Computed effects of paired edits in an antibody Fv against a histidine kinase domain

The target is the signal transduction histidine kinase dimerisation/phosphoacceptor domain-containing protein from Chloroflexota bacterium.

Target sequence: METQGQANVWQELAELVNALPLEERRRLRDALRRWTHDLGHNIGLVRTSEGLMRREMEQAALVVDTELLDIIGGAARSLMELLAEVRQLPEHIDDKTP

Starting antibody, heavy and light chains: VH: QVQLQESGPGLVKPSETLSLTCTVSGGSSGNTLLYYGWIRQPPGKGLEWIGSIEGKDKTSYNPSLKSRVTISVDTSKNQFSLKMNSMTAADTAVYYCARQDVSIIKIGGRYHPGIKEYWGQGTLVTVSS VL: QSALTQPPSVSGAPGQRVAISCTGSSANIAAPDGVHWYQQLPRTAPKLLIYGDKLRPSGVPDRFSGSQSGTSASLVITGLQPEDEADYFCQSVDYVNERRVFGTGTKVTVL

Structure prediction before any mutation:
């Protein structure tokens, strides 16, 4: 299935970045990849921690309101989706054309 | 020593339903998140993820197989299962079950997932009349 | 659909270094749950060798190492030994998009 190109803030930012010298484009792309990777790593820890807490409560047969855990898990999922969106930016940075 | 063993028929007729069960045995301790999966490998070819279940209720399936696959867990029996409808010759493969145990560990002052995986030895399922 | 591409084969003498590439889109290579690497000895089940791009499960020797940079991931084997002769698969893991994709596989031959 082919996705349509959508004008969005990430494509607009990439166009601004693509007006820079090649060395600067590469530096910014690399920094963005490191930052988004680190962010994804931490969101993953939150997701894993929520899952581990839920399993521990189940193993202990605790009868508790899980609403806060549900909120944490849902927020982590939403953050992963937002992060996937932000990762579009380095994909549109031209790191080859002088 | 955690051990996984696939069980089910080795021969399935075209259009029938494959039903496999994975039995988990051996001790495991500690606070881990359990992730159960099924993977297949056609003879002489690569690995294909079929689907998985995270925790007790979050299933995910390979989109190309999703319409005919169901994965379930029976925690009281330490088992998880695969059902795959409408089998064809293209589904002939070695079928593996796997369990991933996830914890949190600290390396060099930072937290990371700690992963240990256990696989069954695989069972060949042949689809033939 | 985007796949993860690996060289069909690589070879090295005992004691040498071999590297296996795994290439694909940024969505696959930089997926939030990382790139895993599996070793499959003949007629055996795959074994997890590297997860989350570069972490080793307990019991995996440190001569196996992984890295990731954008659209490429790499598994490096140093001090190559005869028992390392096997098929090696990368895997991209993306829980949110329900995407778990194995690479095409690389046969490592020890000369």
């Amino acid at each position: 299935m082919e996705t349509q190109g959508q004008a969005n803030v990430w494509q607009e930012l990439a166009e601004l970045v693509n007006a820079l010298p090649l060395e600067e484009r590469r530096r910014l792309r690399d920094a963005l990849r490191r930052w988004t990777h680190d962010l994804g790593h931490n969101i993953g820890l939150v997701r894993t921690s929520e899952g581990l807490m839920r399993r521990e409560m189940e193993q202990a047969a605790l009868v508790v309101d899980t609403e806060l855990l549900d909120i944490i898990g849902g927020a982590a999922r939403s953050l992963m989706e937002l992060l996937a969106e932000v990762r579009q930016l380095p994909e549109h940075i031209d790191d080859k054309t002088p | 020593q955690v051990q996984l063993q696939e069980s089910g028929p080795g021969l399935v007729k075209p259009s029938e339903t494959l039903s496999l069960t994975c039995t988990v045995s051996g001790g495991s301790s500690g606070n881990t998140l359990l992730y159960y999966g099924w993977i297949r490998q056609p003879p002489g070819k690569g690995l294909e993820w079929i689907g998985s279940i995270e925790g007790k209720d979050k299933t995910s399936y390979n989109p190309s197989l999703k319409s005919r696959v169901t994965i379930s867990v029976d925690t009281s029996k330490n088992q998880f299962s695969l059902k795959m409808n409408s089998m064809t010759a293209a589904d002939t493969a070695v079928y593996y079950c796997a369990r991933q145990d996830v914890s949190i560990i600290k390396i060099g002052g930072r937290y990371h997932p700690g992963i240990k995986e256990y696989w069954g030895q695989g069972t060949l399922v042949t689809v033939s009349s | 659909q985007s796949a993860l591409t690996q060289p069909p084969s690589v070879s090295g003498a005992p004691g040498q270094r071999v590297a296996i590439s795994c290439t694909g889109s940024s969505a696959n290579i930089a997926a939030p749950d990382g790139v895993h690497w599996y070793q499959q000895l003949p007629r055996t089940a795959p074994k997890l060798l590297i997860y989350g791009d570069k972490l080793r499960p307990s019991g995996v020797p440190d001569r196996f190492s992984g890295s990731q940079s954008g659209t490429s991931a790499s598994l490096v084997i140093t001090g190559l030994q005869p028992e390392d002769e096997a098929d090696y698969f990368c895997q991209s893991v993306d829980y949110v998009n329900e995407r778990r994709v194995f690479g095409t596989g690389t046969k490592v031959t020890v000369l």

Every structure here is a prediction, and every change in binding is a model's score of a predicted interface, not a measurement. Residues are numbered sequentially along each chain.

1. The first mutant carries heavy P113V in CDR-H3 and light A31G in CDR-L1. In the starting design, heavy P113 makes only slight contact with target H41 and L45, and light A31 lies at the edge of target R87. The mutant is predicted to improve binding and becomes the incumbent. Heavy V113 now rests firmly against target L45, while light G31 stays marginal to R87. Heavy K58 also no longer sits close to the like-charged R77. A likely reason is that valine gives the hydrophobic L45 a better-matched partner, though the glycine edit may contribute.

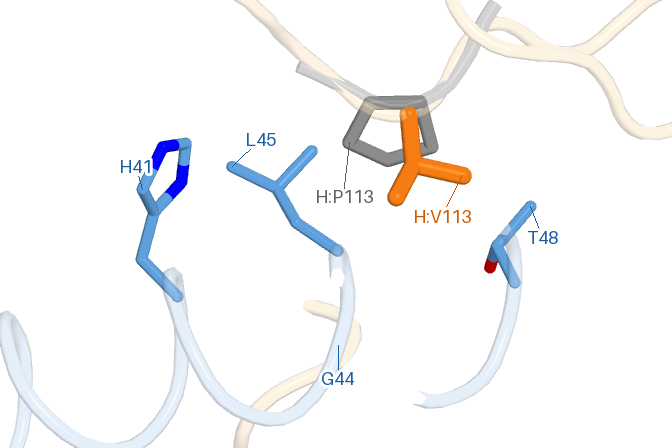
Close-up of heavy P113V, with the old side chain in gray, the new one in orange and target residues H41, G44, L45 and T48 in blue. The close-ups each come from a single predicted structure, whose polar contacts are dashed; only those that persist from model to model count as bonds in the text.

2. Two neighbouring CDR-L1 edits come next, light S26K and light A27T. Light S26 lies against target E91, and light A27 has no lasting contact with the target. Predicted binding is unchanged, so the incumbent stays. Light K26 keeps its place beside E91 and adds a hydrogen bond to target H92; light T27 still touches nothing consistently. Lysine's positive charge should suit E91, but the extra contact brings no predicted gain, perhaps because the site is exposed to solvent.

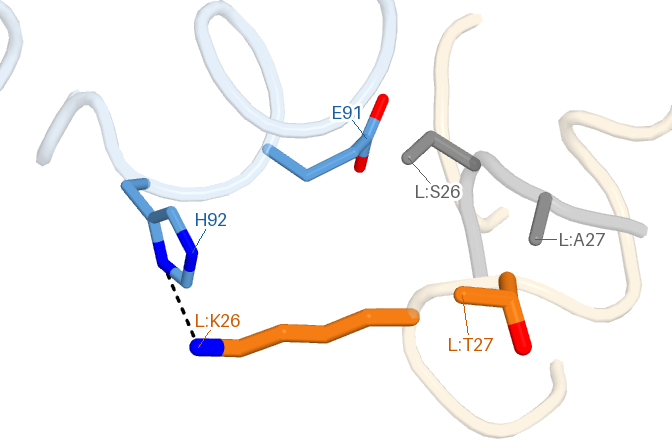
Close-up of light S26K and light A27T, with the old binder laid onto the new pose and target residues E91 and H92 drawn.

3. This mutant combines heavy S28A in CDR-H1 with light D53W in CDR-L2. Heavy S28 has no lasting target contact, whereas light D53 hydrogen-bonds to target H37. The pair is predicted to be tolerated, with no real change in binding, and is not carried forward. Light W53 keeps a hydrogen bond to H37 and adds broad contact with that histidine, but heavy N31 loses its contact with target L52. The gain and the loss may offset each other.

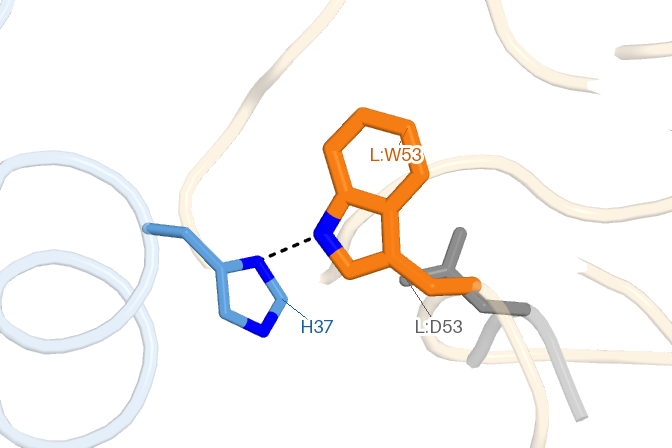
Close-up of light D53W, with target residue H37 drawn.

4. Heavy G30R in CDR-H1 is paired with light D53S in CDR-L2. Heavy G30 only grazes target R55, and light D53 again holds H37 by a hydrogen bond. The mutant is expected to bind about as well as the incumbent, which remains in place. Heavy R30 reaches loosely towards target R55, E56 and Q59, while light S53 loses H37 altogether. Elsewhere, light S69 gains a hydrogen bond to target R33, and heavy N31, heavy H112 and light S26 each lose a contact. Arginine meets both a like charge and an opposite one here, which may leave little net benefit.

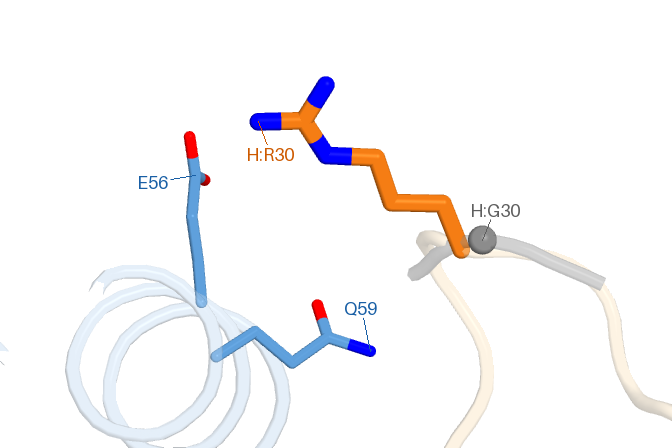
Close-up of heavy G30R, with target residues E56 and Q59 drawn.

5. Both edits now fall in CDR-H3: heavy Y111F and heavy V113R. Heavy Y111 makes a backbone hydrogen bond to target H41 and rests on target L45, the same leucine that heavy V113 covers. Predicted binding is reduced, and the incumbent is kept. Heavy F111 retains both of its contacts, but heavy R113 exchanges L45 for a hydrogen bond to target T48. The likelier cause is therefore the charged arginine replacing a hydrophobic partner of L45, although losing the tyrosine hydroxyl cannot be excluded.

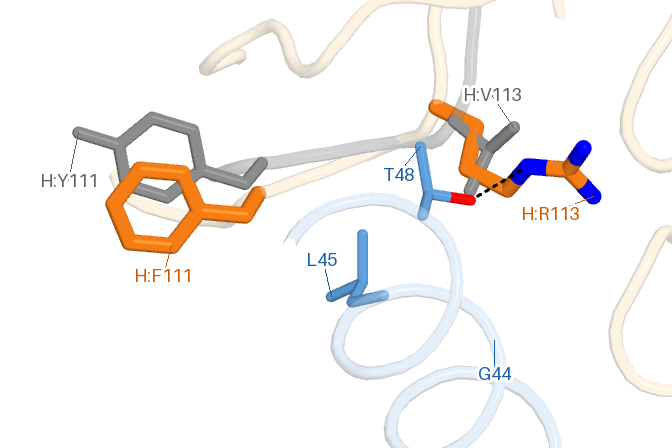
Close-up of heavy Y111F and heavy V113R, with target residues G44, L45 and T48 drawn.

6. Heavy H112Y in CDR-H3 is tried with light V96I in CDR-L3. Heavy H112 lies against target H41, and light V96 has a slight contact with target A84. This mutant is expected to be a stronger binder and replaces the incumbent. Heavy Y112 still covers H41, and light I96 still only brushes A84. Light S69 gains a hydrogen bond to target R33, while light S26 leaves E91. Tyrosine offers a larger aromatic surface to H41, a plausible source of the gain, but the isoleucine is not tested apart from it.

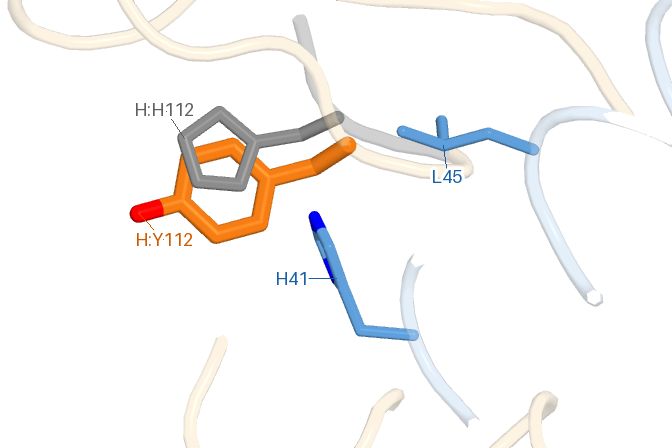
Close-up of heavy H112Y, with target residues H41 and L45 drawn.

7. The next pair is heavy V113S in CDR-H3 and light P32Q in CDR-L1. Heavy V113 covers target L45; light P32 sits against target G40 and M80. Together the edits are predicted to be severely damaging, and the incumbent stands. Heavy S113 keeps only a trace of contact with L45, and light Q32 moves to target G44. The salt bridge between light D33 and target R47 disappears, as does the bond from light S69 to R33. Both edits put polar side chains where hydrophobic ones had been, which probably weakens the fit.

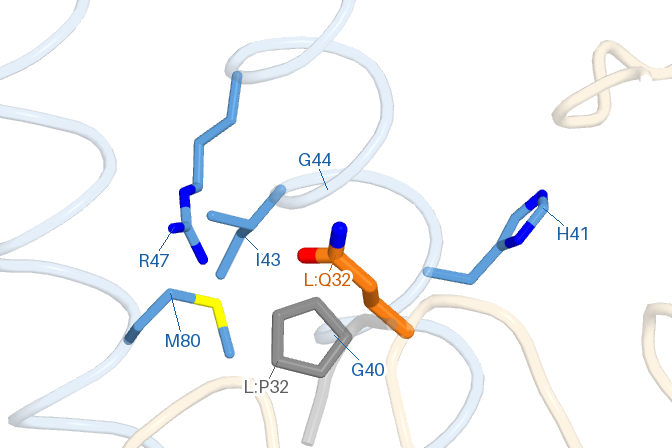
Close-up of light P32Q, with target residues G40, H41, I43, G44, R47 and M80 drawn.

8. Two hydrophobic heavy-chain residues are edited here, L33A in CDR-H1 and I104L in CDR-H3. Heavy L33 spreads over target T48, G51, L52 and R55, and heavy I104 touches T48. The mutant is predicted to impair binding greatly and is set aside. Heavy A33 has no lasting contact left, whereas heavy L104 holds T48 and adds L52. Heavy N31 also loses L52. Since leucine at 104 gains contact, the loss of hydrophobic bulk at 33 is the likelier problem.

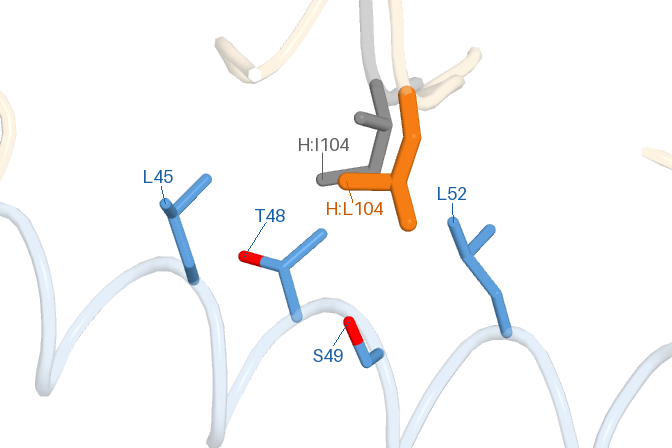
Close-up of heavy I104L, with target residues L45, T48, S49 and L52 drawn.

9. Light A30G in CDR-L1 is combined with light P57E in CDR-L2. Light A30 makes a backbone hydrogen bond to target R87 and lies against it; light P57 has no lasting target contact. Predicted binding is improved, and this mutant becomes the incumbent. Light G30 keeps only faint contact with target L83 and R87, but the backbones of light I29 and light G70 now hydrogen-bond to R87. Light P32 also shifts from G40 to target I43. The smaller glycine may let its neighbours come closer to R87; light E57 still touches nothing, so its share is unclear.

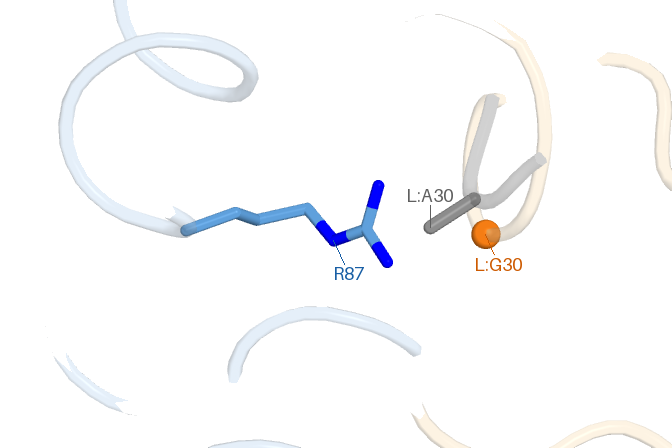
Close-up of light A30G, with target residue R87 drawn.

10. The pair here is heavy Y112M in CDR-H3 and light I29S in CDR-L1. Heavy Y112 lies over target H41, and light I29 gives R87 a backbone hydrogen bond. The combination is expected to be a far weaker binder, so the incumbent remains. Heavy M112 still contacts H41, but without an aromatic ring. Light S29 merely skirts target T36 and R87, and light S26 loses its own hold on R87. Losing aromaticity at 112 may matter, as may the weakened grip on R87; the pair does not separate them.

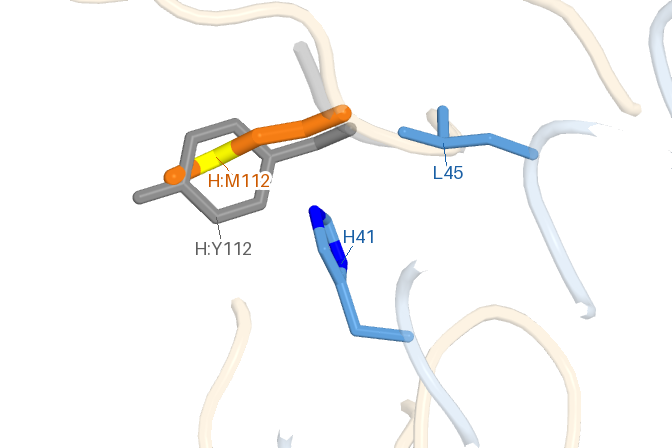
Close-up of heavy Y112M, with target residues H41 and L45 drawn.

11. Heavy G30P in CDR-H1 and light Y95I in CDR-L3 are made together. Heavy G30 has marginal contact with target R55, while light Y95 rests on target M80, L83 and A84. Binding is predicted to stay level, and the incumbent is retained. Heavy P30 loses its slight contact, and light I95 keeps M80 and A84 but not L83. Heavy R110 gains contact with H41, and light P32 with G40. Isoleucine is probably hydrophobic and large enough to serve most of the patch that tyrosine covers.

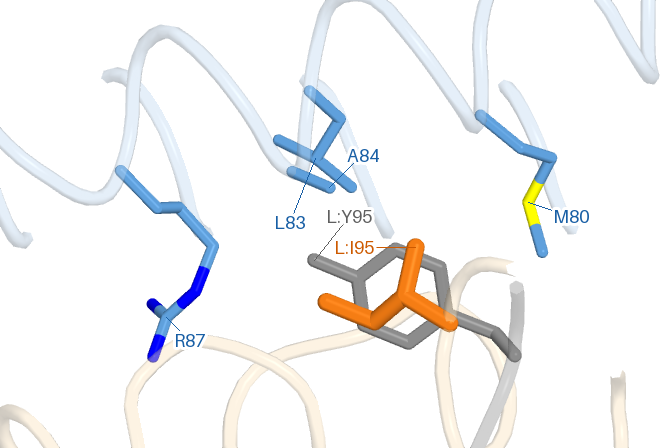
Close-up of light Y95I, with target residues M80, L83, A84 and R87 drawn.

12. This mutant has light P32S in CDR-L1 and light E98Y in CDR-L3. Light P32 sits against target I43 and M80, and light E98 lies loosely near target R77. The two edits are predicted to be strongly damaging and are not kept. Light Y98 actually gains a hydrogen bond and close contact with R77. Light S32, however, exchanges I43 and M80 for G40, and light G70 loses its bond to R87. Small, polar serine is probably a poor partner for I43 and M80, and the new contacts at R77 do not make up for it.

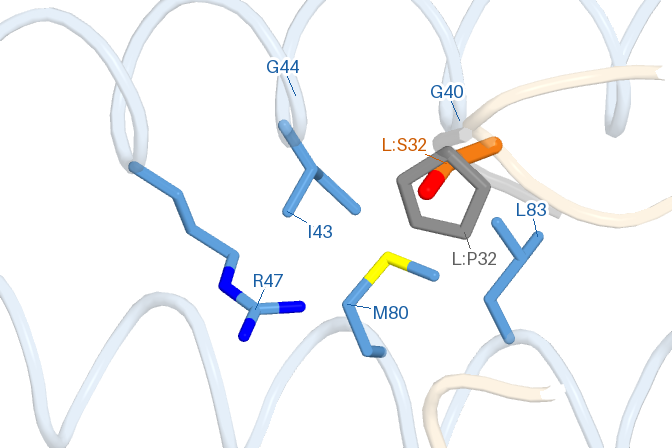
Close-up of light P32S, with target residues G40, I43, G44, R47, M80 and L83 drawn.

13. Heavy V102S in CDR-H3 is joined to light G30N in CDR-L1. Heavy V102 has slight contact with target T48 and L52, as does light G30 with L83 and R87. Binding is predicted to be much impaired, leaving the incumbent unchanged. Heavy S102 retains only a little of L52, and light N30 lies near target R33 and R87. Light S26 and light I29 both lose their backbone bonds to R87, and heavy K58 again sits near the like-charged R77. A side chain larger than glycine may disturb the loop at R87, though the polar serine at 102 could also contribute.

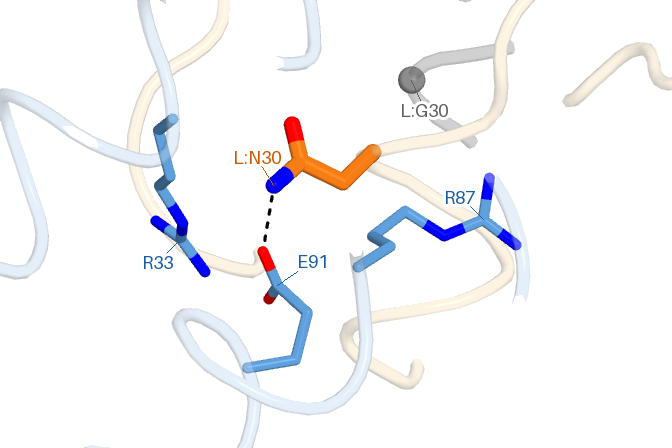
Close-up of light G30N, with target residues R33, R87 and E91 drawn.

14. Heavy V113P in CDR-H3 is tested with light P32G in CDR-L1. Heavy V113 covers L45, and light P32 sits against I43 and M80. The result is a large predicted loss, and the incumbent stays. The antibody as a whole settles differently on the target. Heavy P113 has only weak contact with H41 and L45, light G32 is left at the margin of R87, and light S26 and light I29 give up their bonds there. Heavy I104 gains S49 and L52 without rescuing the mutant. Glycine has no side chain to offer I43 and M80, a probable part of the loss.

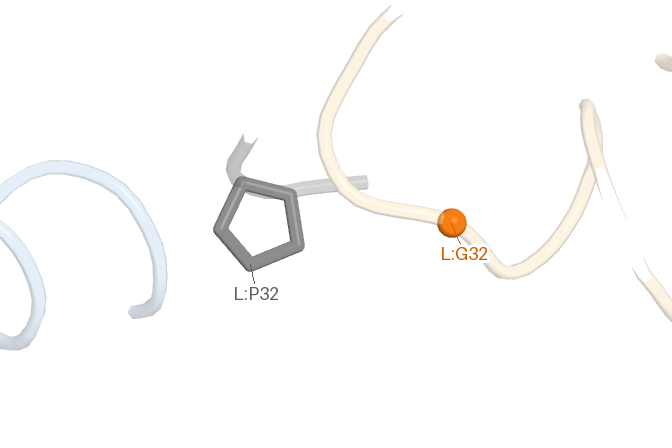
Close-up of light P32G, with the old binder laid onto the new pose and no target residue close enough to be drawn.

15. Heavy L33V in CDR-H1 accompanies light S26W in CDR-L1. Heavy L33 rests on target G51 and L52; light S26 contacts R87 and hydrogen-bonds to it through its backbone. The mutant is predicted to be a weaker binder, and it is dropped. Heavy V33 still meets G51 and L52, and light W26 keeps the backbone bond while spreading onto target A84, Q88 and E91. Light D53 loses H37. More contact does not help here, perhaps because a large hydrophobic ring suits the polar Q88 and E91 poorly.

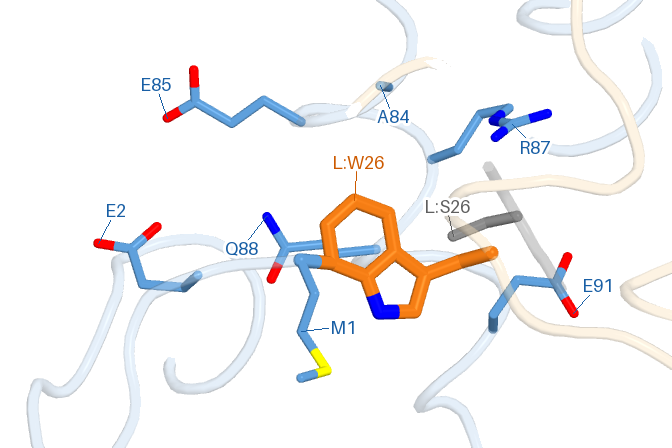
Close-up of light S26W, with target residues M1, E2, A84, E85, R87, Q88 and E91 drawn.

16. Two light-chain edits are paired, G30L in CDR-L1 and D53S in CDR-L2. Light G30 has slight contact with L83 and R87, and light D53 hydrogen-bonds to H37. Predicted binding falls sharply, and the incumbent holds. Light L30 makes its own backbone bond to R87 and leans on E91, and light G31 also bonds to R87, but light S26 and light I29 lose theirs. Light S53 no longer reaches H37. Leucine's bulk probably displaces the neighbouring loop residues, although the lost H37 bond may add to the damage.

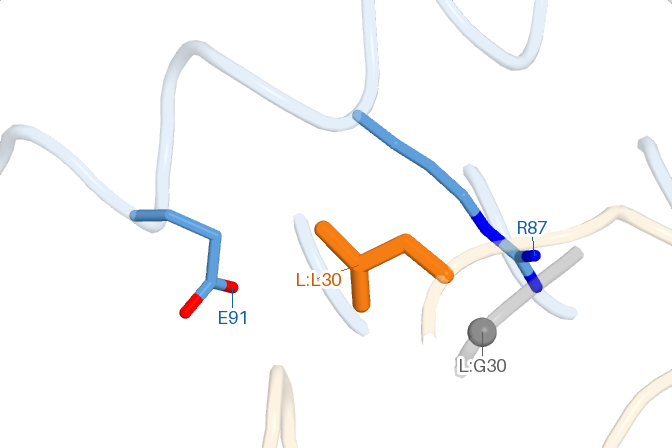
Close-up of light G30L, with the old binder laid onto the new pose and target residues R87 and E91 drawn.

17. Heavy L33H in CDR-H1 is combined with light Y95V in CDR-L3. Heavy L33 covers G51 and L52, and light Y95 covers M80, L83 and A84. The pair is predicted to be highly damaging and is not carried on. Heavy H33 still touches G51 and L52, but light V95 keeps only M80, and light I96 loses target E81 and A84. Histidine is more polar than leucine and likely suits L52 less well, while valine is too small to cover what tyrosine did; either could underlie the loss.

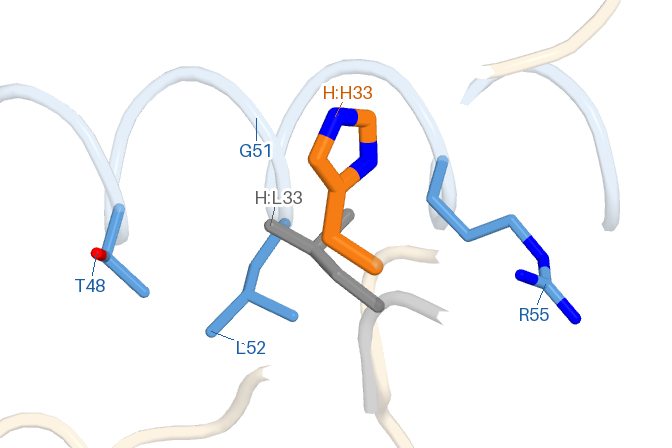
Close-up of heavy L33H, with target residues T48, G51, L52 and R55 drawn.

18. Adjacent CDR-H1 edits, heavy S29G and heavy G30P, form this mutant. Both original residues have only passing contact with target R55. The change is predicted to be tolerated, with binding essentially level, so the incumbent is not replaced. Heavy G29 and heavy P30 have no lasting contact with the target. With so little contact at stake, a neutral outcome is unsurprising.

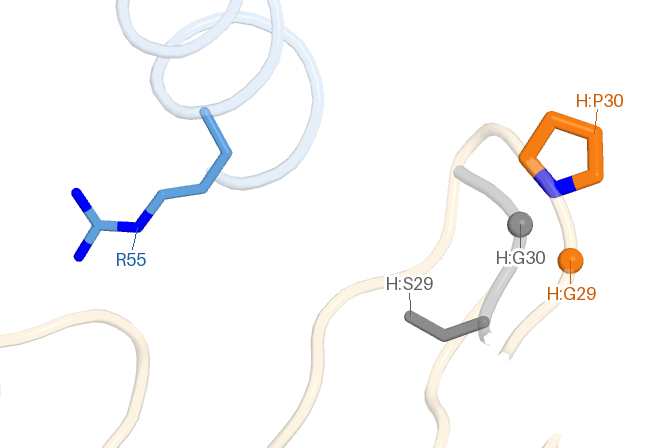
Close-up of heavy G30P and heavy S29G, with target residue R55 drawn.

The best design is therefore the incumbent set by light A30G/P57E. It carries heavy H112Y/P113V and light A30G/A31G/P57E/V96I, and is predicted to bind far more strongly than the starting antibody.

Final antibody, heavy and light chains: VH: QVQLQESGPGLVKPSETLSLTCTVSGGSSGNTLLYYGWIRQPPGKGLEWIGSIEGKDKTSYNPSLKSRVTISVDTSKNQFSLKMNSMTAADTAVYYCARQDVSIIKIGGRYYVGIKEYWGQGTLVTVSS VL: QSALTQPPSVSGAPGQRVAISCTGSSANIGGPDGVHWYQQLPRTAPKLLIYGDKLRESGVPDRFSGSQSGTSASLVITGLQPEDEADYFCQSVDYINERRVFGTGTKVTVL

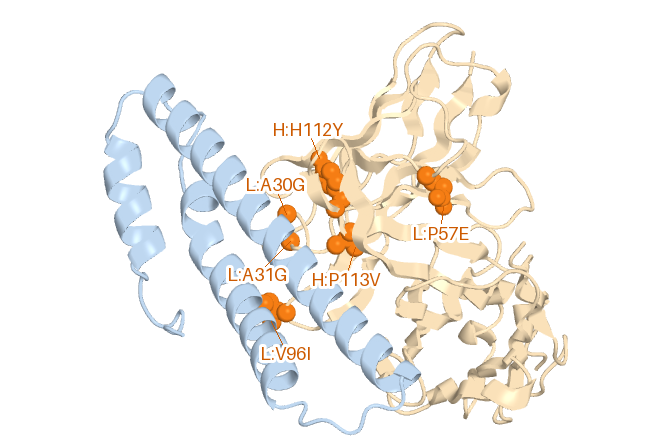
The whole final complex, with the target in pale blue, the binder in pale orange and the side chains that differ from the start as orange spheres.

What this target wants from a binder, as far as the predictions favor anything, is hydrophobic and aromatic cover over its helices, with a compact light-chain loop at R87. On the heavy chain, position 113 favors valine against L45; arginine, serine and proline all accompany predicted losses. Position 112 favors an aromatic residue, tyrosine, over H41. Position 33 favors leucine on G51 and L52, since alanine, valine and histidine all appear in mutants predicted to be weaker.

On the light chain, position 32 favors proline beside I43 and M80; glutamine, serine and glycine each coincide with a large predicted loss. Position 30 favors glycine, whereas asparagine and leucine coincide with lost backbone bonds to R87. Position 95 seems to need a sizeable hydrophobic side chain: isoleucine is tolerated, while valine appears in a pair predicted to be damaging. Light D33, never edited, offers a negative charge to R47. Heavy 28 to 30 look permissive, and light D53 is replaceable in two neutral mutants, though not clearly in every background.

The patterns to avoid are polar or shortened side chains over the hydrophobic patches, bulk at light 30, and the assumption that added contacts raise predicted affinity. All these edits were made in pairs, so each preference remains provisional until tested alone.